Designing a nanobody against a HAD family acid phosphatase

The target is a HAD family acid phosphatase from Bacillales.

Target sequence: KNKRKHKYASALDLEETVLDNSPYQGYASRHNKSFPEGWHEWVQAAKAKPVYGAKEFLKYADKKGVDIYYISERDKEKDLKATHKNLKQQGIPEAKKSHILLKGKDDKSKESGRQIVQKDHKLVMLFGDHLLDCT

Starting nanobody, numbered sequentially along the chain: QVQLVESGGGLVQPGGSLRLSCAASGSISIFVILGWYRQAPGEQRESVASMLLRGMTNYADSVKGRFTISRDNAKNTVALQMNSLKPEDTAVYYCHAGRVPDDDLVEYWGQGTQVTVSS

The two are predicted to dock like this:
Amino acid sequence: KNKRKHKYASALDLEETVLDNSPYQGYASRHNKSFPEGWHEWVQAAKAKPVYGAKEFLKYADKKGVDIYYISERDKEKDLKATHKNLKQQGIPEAKKSHILLKGKDDKSKESGRQIVQKDHKLVMLFGDHLLDCT
Amino acid sequence: QVQLVESGGGLVQPGGSLRLSCAASGSISIFVILGWYRQAPGEQRESVASMLLRGMTNYADSVKGRFTISRDNAKNTVALQMNSLKPEDTAVYYCHAGRVPDDDLVEYWGQGTQVTVSS
């Protein structure tokens, strides 16, 4: 089942490709706030909609056998439960907690999540029928 | 059916710049995949730059740092800014788009625009 270095995965940025956080951006603008003010509360609400087309594309990638991991600078300790809830409620494939790689206390960036995936996978991105190396 | 039409190709000297534009006959917001491919004589068509969903990009190693893909949803266009052009960039450039309406990929291609980099 597990063939190291030949098991393909995509590591997708939650905030740029999967979830639409524009309501937070509008709230922050209207109240003269800047990130991270109000961000935790937005995340805890678990109300982000998918970016247009994201759910359909992710279902296609899942159907093609690409493992999908979701990476984010969201706080792992505080935000994992709400993030998992948000993804499940929106029907996002492969949204189990082990595939949601958030920023831990000692992590500096999303790069830690990508490195975790790379230990057992080749990072790729599906463009049409072509898998492109995204390492 | 969506139609894609490229423009902005032409002849340019090495080191020069060109901006390719791809106009869609309908909204590009329906596409989860947007990209540019190129094909030189005798070569296979190759990916140059791609954009997934609303912002994840991928570039061929040979063009990284020199080319930039972008989209304008209001104008329904996809652009490729090409800087520091080299003779090796000479090719026909094709606009590419894809969507997944019901678990299957549907892809669209333009007819291509010629880019020639020559002194």

All structures and effects described here are model predictions, and none has been tested in an experiment.

The first round replaces M with W at position 56, in the binder's CDR2, and is predicted to impair binding. The methionine lies against the target's L12, T17 and M125, whereas the tryptophan variant cannot be placed reliably. A rigid double ring may be too bulky for a site that accommodates a slender, flexible chain. The starting design remains the incumbent.

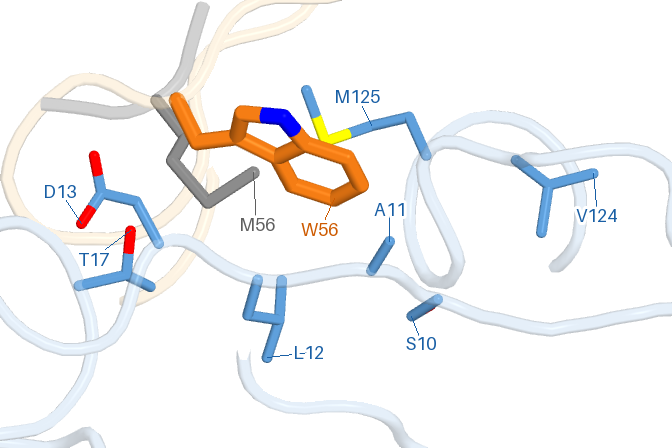
M to W at binder position 56 near target L12, T17 and M125, with the old side chain gray, the new one orange and target residues blue. The close-ups each come from a single predicted structure, whose polar contacts are dashed; the discussion ignores those that don't recur across predictions.

Round two combines V to Q at position 32, in CDR1, with M to R at position 56. The pair is predicted to impair binding severely. Binder V32 had rested on target G53 and F57, and this variant also lacks a trustworthy pose. Both replacements put polar groups into largely nonpolar surroundings, a plausible cost, though their shares cannot be separated.

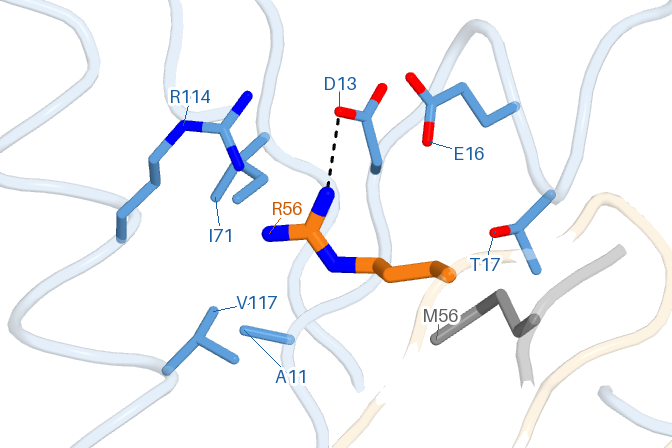
M to R at binder position 56, with target A11, D13, E16 and T17.

In round three, I to M at position 33, in CDR1, is predicted to stabilize the complex greatly. The isoleucine contacts target F127, and the methionine keeps that contact while reaching G128. Nearby, binder N58 gains target M125 and binder L105 gains D129, although binder V100 loses E56. An unbranched, flexible side chain probably settles around the aromatic ring more easily than one branched near the backbone. This variant becomes the incumbent.

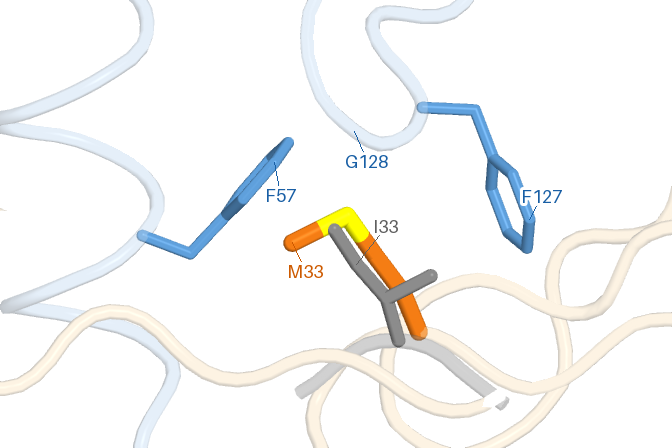
I to M at binder position 33, with target F57, F127 and G128.

Round four makes two CDR2 replacements, L to P at position 52 and N to H at position 58, and is predicted to destabilize the complex strongly. The binder adopts a different pose. Its proline retains target F57 but loses M125, and its histidine finds no lasting partner where asparagine had met M125 and C134. Proline shortens the side chain's reach and constrains the backbone, but either replacement could be responsible.

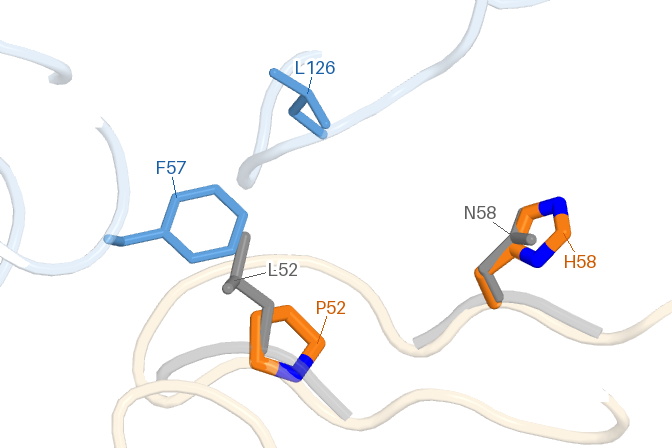
L to P at binder position 52 and N to H at position 58, with the old binder laid onto the new pose beside target F57 and L126.

Round five pairs I to L at position 30, in CDR1, with L to Y at position 53, in CDR2. Binding is predicted to be impaired. Binder residue 30 only grazes target Y52 in either form. Binder L53 had contacted target T17 and A54, while the tyrosine hydrogen-bonds to the T17 backbone and spreads across V51, G53, A54 and F57. Amid other rearrangements, binder V32 loses target F57 and binder M56 loses M125. The larger ring may gain its contacts at its neighbors' expense.

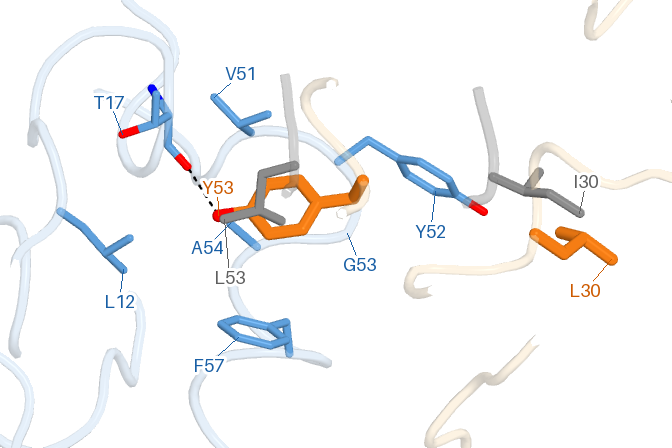
L to Y at binder position 53 and I to L at position 30, with target T17, Y52, A54 and F57.

Round six tries L to Q at position 53 alone, and the model predicts a large impairment of binding. The leucine's fit against target T17 and A54 gives way to an uncertain placement of the binder. Glutamine is similar in size but polar. Taken with the tyrosine variant, this suggests that the site prefers a medium-sized, wholly nonpolar side chain.

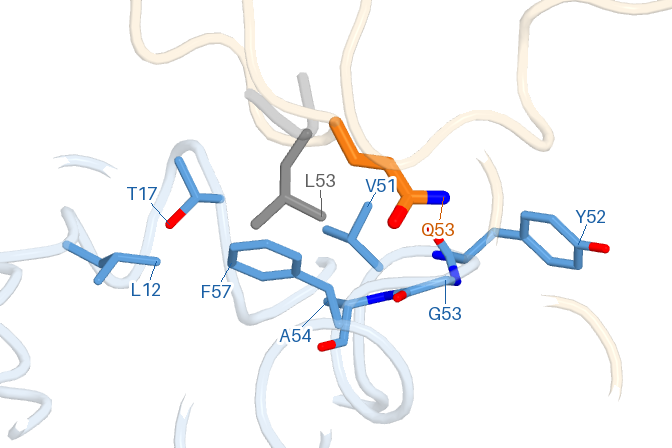
L to Q at binder position 53, laid onto the earlier design's pose among target T17, V51, A54 and F57.

In round seven, N to R at position 58 is predicted to improve binding. Arginine preserves the asparagine's contacts with target M125 and C134, adds L132 and hydrogen-bonds to the backbone of D133. Its long stem can lie along nonpolar groups while its tip reaches a polar partner. The benefit could come from these additions or from removing a poorly suited asparagine. R58 joins M33 in the incumbent.

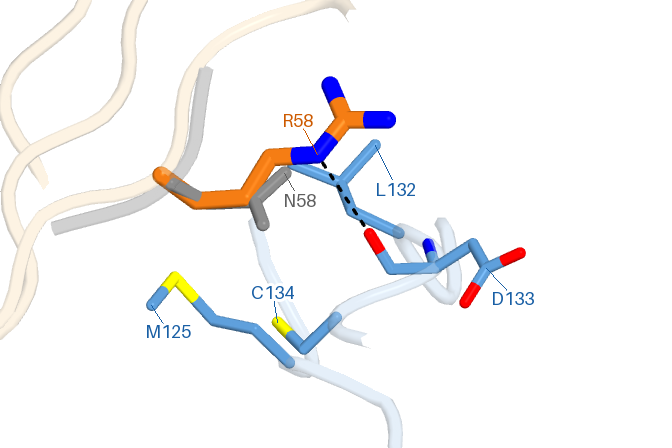
N to R at binder position 58, with target M125, L132, D133 and C134.

Round eight brings S to H at position 29, in CDR1, together with M to Q at position 56. The combination is predicted to destabilize the complex. Histidine makes fuller contact with target Y52 than serine did. Glutamine keeps target L12 and hydrogen-bonds to the backbones of A11 and D13, but gives up T17 and M125. The new bonds may not repay the lost nonpolar contact, although neither replacement is tested alone.

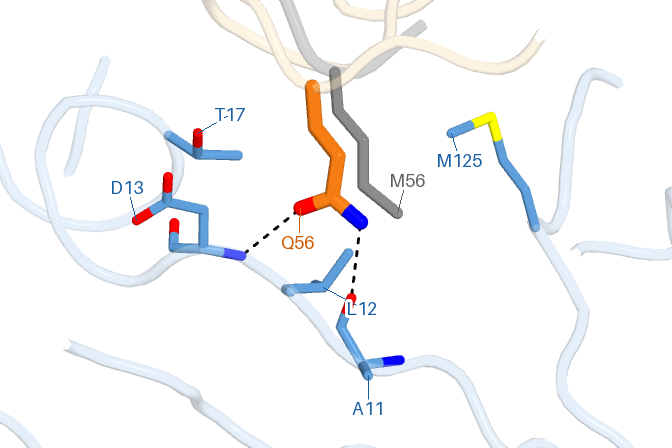
M to Q at binder position 56, with target A11, L12, D13, T17 and M125.

Round nine combines R to N at position 58 with E to D at position 107, in CDR3, and is predicted to impair binding sharply. Binder E107 had sat near the like-charged target D129, whereas the aspartate hydrogen-bonds to Y60 and forms a salt bridge with K64. However, the pose shifts, and binder N58 merely brushes target L126 and G128 in place of the arginine's partners. Binder S50 also loses target F127, and binder L52 loses M125. Undoing round seven probably accounts for part of the cost.

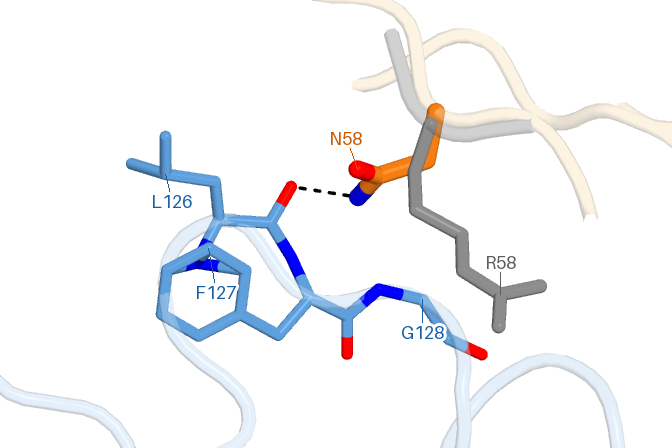
R to N at binder position 58, with the old binder laid onto the new pose near target L126, F127 and G128.

In round ten, L to I at position 34, in CDR1, is predicted to destabilize the complex. Both residues make only marginal contact with target F127, so the contacts do not explain the result. The altered branching might disturb the nanobody's own packing.

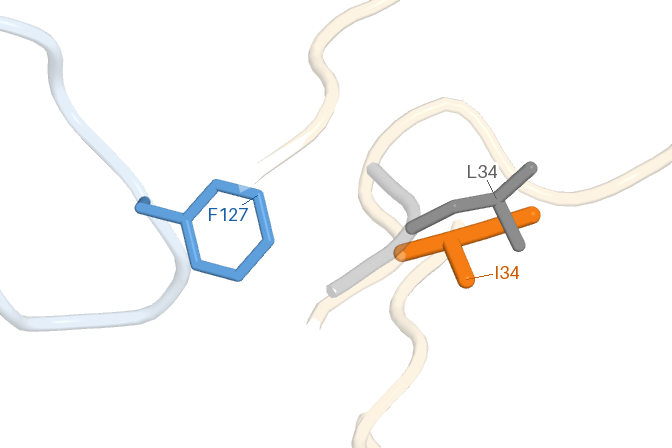
L to I at binder position 34, with target F127.

Round eleven joins S to H at position 29 with G to R at position 55, in CDR2. Together they are predicted to improve binding. Histidine again settles against target Y52, and arginine lies along target E16, where glycine had no stable partner. A positive side chain should suit this acidic loop, though no salt bridge appears for it. Binder R54 trades its salt bridge with target D20 and its contact with V51 for a hydrogen bond to the Y52 backbone, while binder L52 gains F127 and binder V100 regains E56. The credit cannot be divided, and both replacements enter the incumbent.

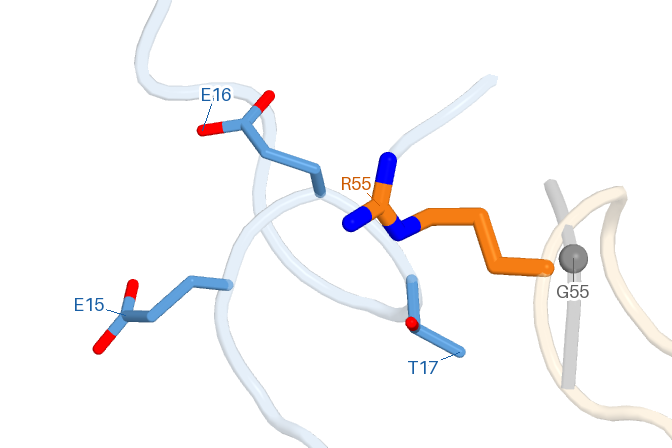
G to R at binder position 55, with target E15, E16 and T17.

Round twelve tests M to S at position 33 with E to W at position 107, and a large destabilization of the complex is predicted. Tryptophan removes the like-charge pairing and rests against target G128 and D129. Serine, though, only skims G128, leaving behind the methionine's contacts with target F57 and F127. Losing nonpolar cover over these rings is a likely cause, but the tryptophan may contribute.

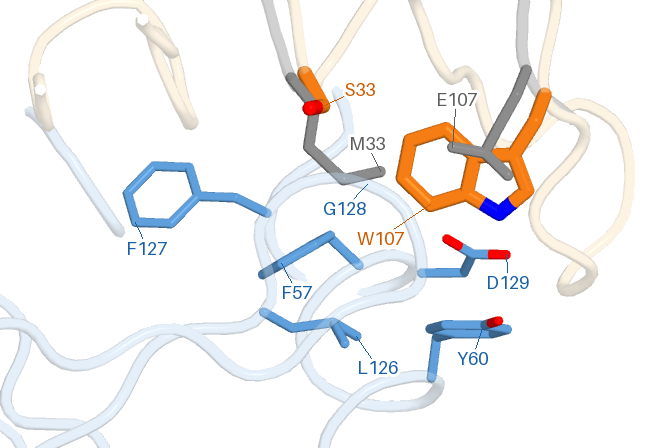
M to S at binder position 33 and E to W at position 107, with target F57, F127, G128 and D129.

In round thirteen, R to N at position 55 and D to M at position 103, in CDR3, are predicted to leave binding essentially unchanged. Binder residue 55 exchanges its contact with target E16 for a hydrogen bond to T17, and binder R54 now forms salt bridges with E16 and D20. Binder residue 103 swaps a backbone hydrogen bond to target K63 for contact with K59 and K63. These positions seem to allow alternative arrangements, unless opposing effects cancel. The incumbent stays.

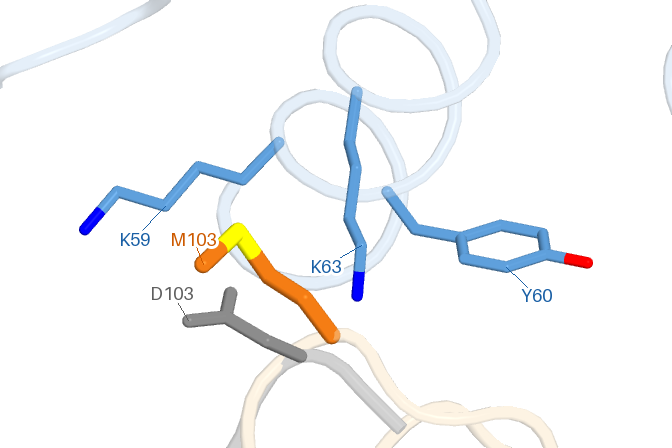
D to M at binder position 103, with target K59, Y60 and K63.

Round fourteen pairs V to L at position 32 with R to M at position 55, and is predicted to impair binding heavily. Leucine meets the same target G53 and F57 as valine, and methionine keeps target E16 while adding T17. Elsewhere, binder D103 gains a salt bridge with target K63, but binder L52 loses F127 and binder V100 loses E56. The contacts do not clearly explain so large an effect. Crowding by the leucine is one possibility, and placing a nonpolar residue beside the acidic loop is another.

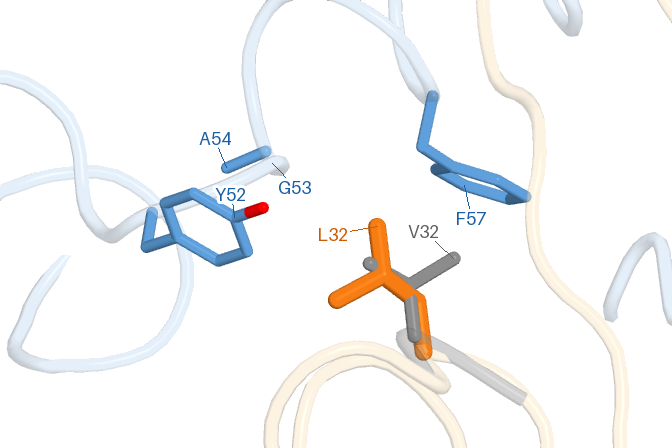
V to L at binder position 32, with target G53, A54 and F57.

In round fifteen, R to A at position 58 is predicted to have little effect on the complex's stability. Alanine retains target M125 but loses L132, C134 and the hydrogen bond to D133. Binder L105 and E107 also move away from target D129. The arginine's extra contacts therefore appear dispensable, and round seven may owe more to removing asparagine. The incumbent keeps R58.

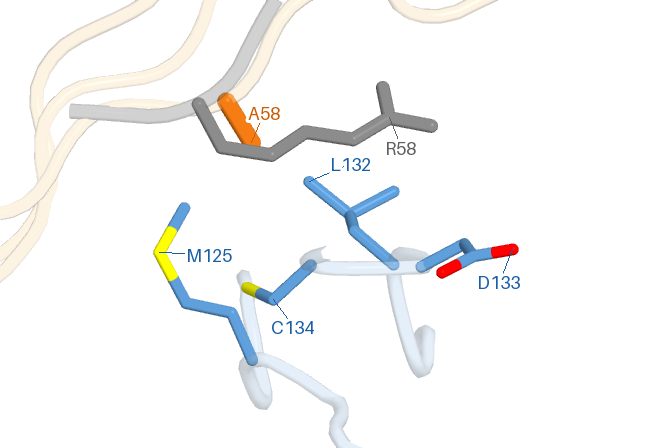
R to A at binder position 58, with target M125, L132, D133 and C134.

Round sixteen replaces D with E at position 103, with no appreciable change in predicted binding. The backbone hydrogen bond to target K63 disappears, leaving only glancing contact with Y60 and K63. As in round thirteen, that bond seems to matter little, and the replacement is not carried forward.

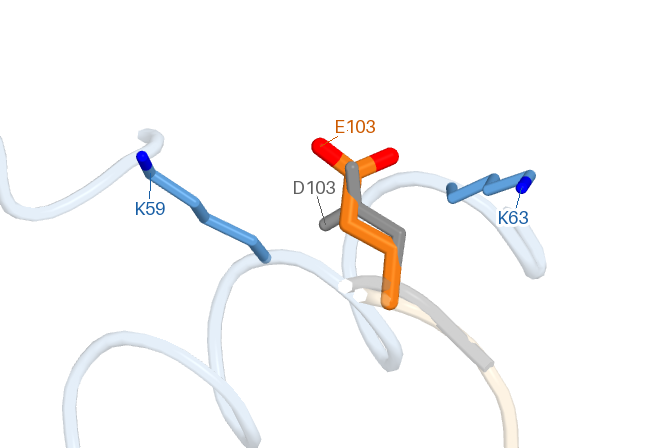
D to E at binder position 103, with target K59 and K63.

In round seventeen, G to I at position 35, in CDR1, is predicted to destabilize the complex greatly. Isoleucine presses against target F127, which glycine had scarcely reached. Meanwhile, binder H96 loses F127, binder L105 loses D129 and binder R54 loses its bond to the Y52 backbone. Glycine probably leaves room for the target's ring, so filling that space displaces other partners.

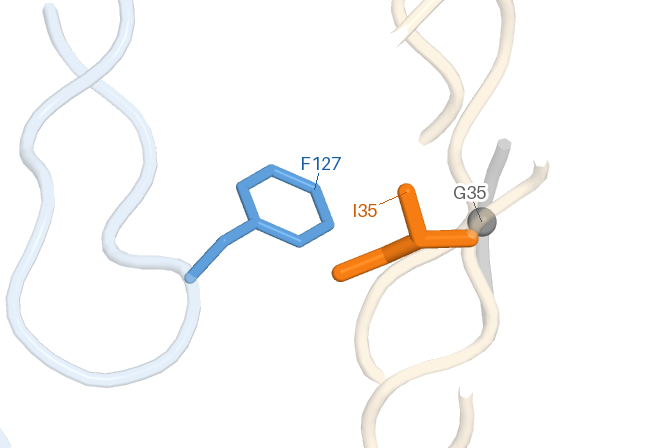
G to I at binder position 35, with target F127.

Round eighteen combines M to I at position 33 with R to N at position 55. The pair is predicted to impair binding severely. Isoleucine contacts target F57 and F127 just as methionine does, but binder H96 loses F127. Binder N55 again trades target E16 for a hydrogen bond to T17, with binder R54 turning toward E16 and D20. Since N55 was tolerated in round thirteen and round three isolated methionine's advantage, position 33 is the likelier cause, perhaps through side-chain shape.

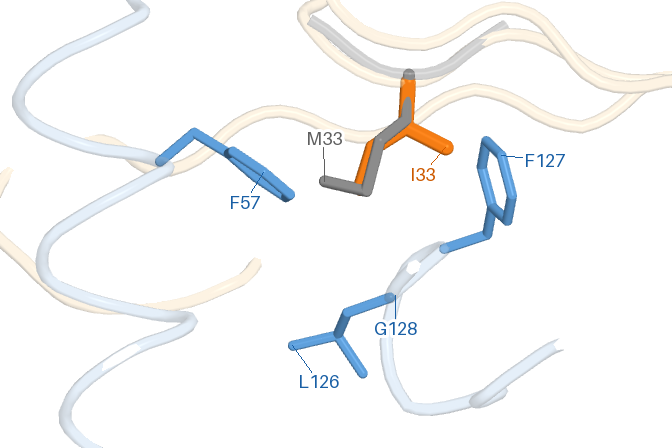
M to I at binder position 33, with target F57, L126, F127 and G128.

The best design overall is the incumbent from round eleven, carrying H29, M33, R55 and R58. It is predicted to bind much better than the starting nanobody, and its interface is modelled with confidence.

Final sequence: QVQLVESGGGLVQPGGSLRLSCAASGSIHIFVMLGWYRQAPGEQRESVASMLLRRMTRYADSVKGRFTISRDNAKNTVALQMNSLKPEDTAVYYCHAGRVPDDDLVEYWGQGTQVTVSS

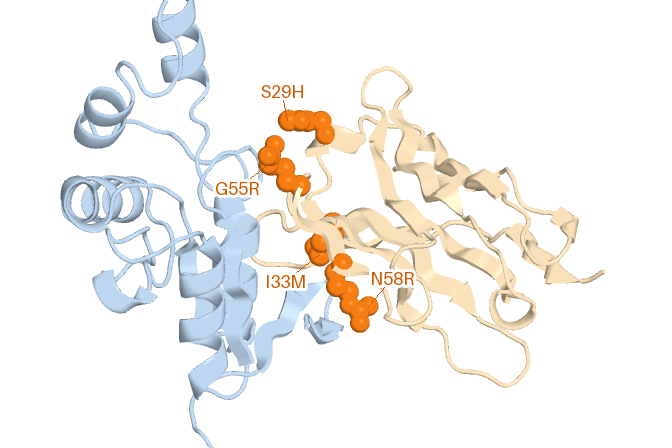
The final complex, with the target pale blue, the binder pale orange and the side chains that differ from the start as orange spheres.

The predictions favor a closely fitted nonpolar surface over the target's helical F57 and its strand residues L12, M125 and F127. On the binder, the clearest preferences are flexible methionine at 33, leucine at 53 and glycine at 35, which appears to make room for target F127. They also favor keeping M56 and L34 and, on evidence from paired replacements only, V32 and L52. Binder Y37, S50 and H96 complete the surroundings of target F127, while binder V100 and L105 cover target Y60.

The surrounding positions appear more forgiving. Binder H29 beside target Y52 and binder R55 beside target E16 are favored as a pair. Position 58 accepts arginine or alanine, both apparently better than asparagine, and position 103 tolerates aspartate, glutamate and probably methionine. The predictions argue against polar replacements in the nonpolar patch, added bulk at 35, 53 or 56, and isoleucine at 33 or 34. They also discourage gaining a hydrogen bond or salt bridge at the cost of the existing nonpolar fit.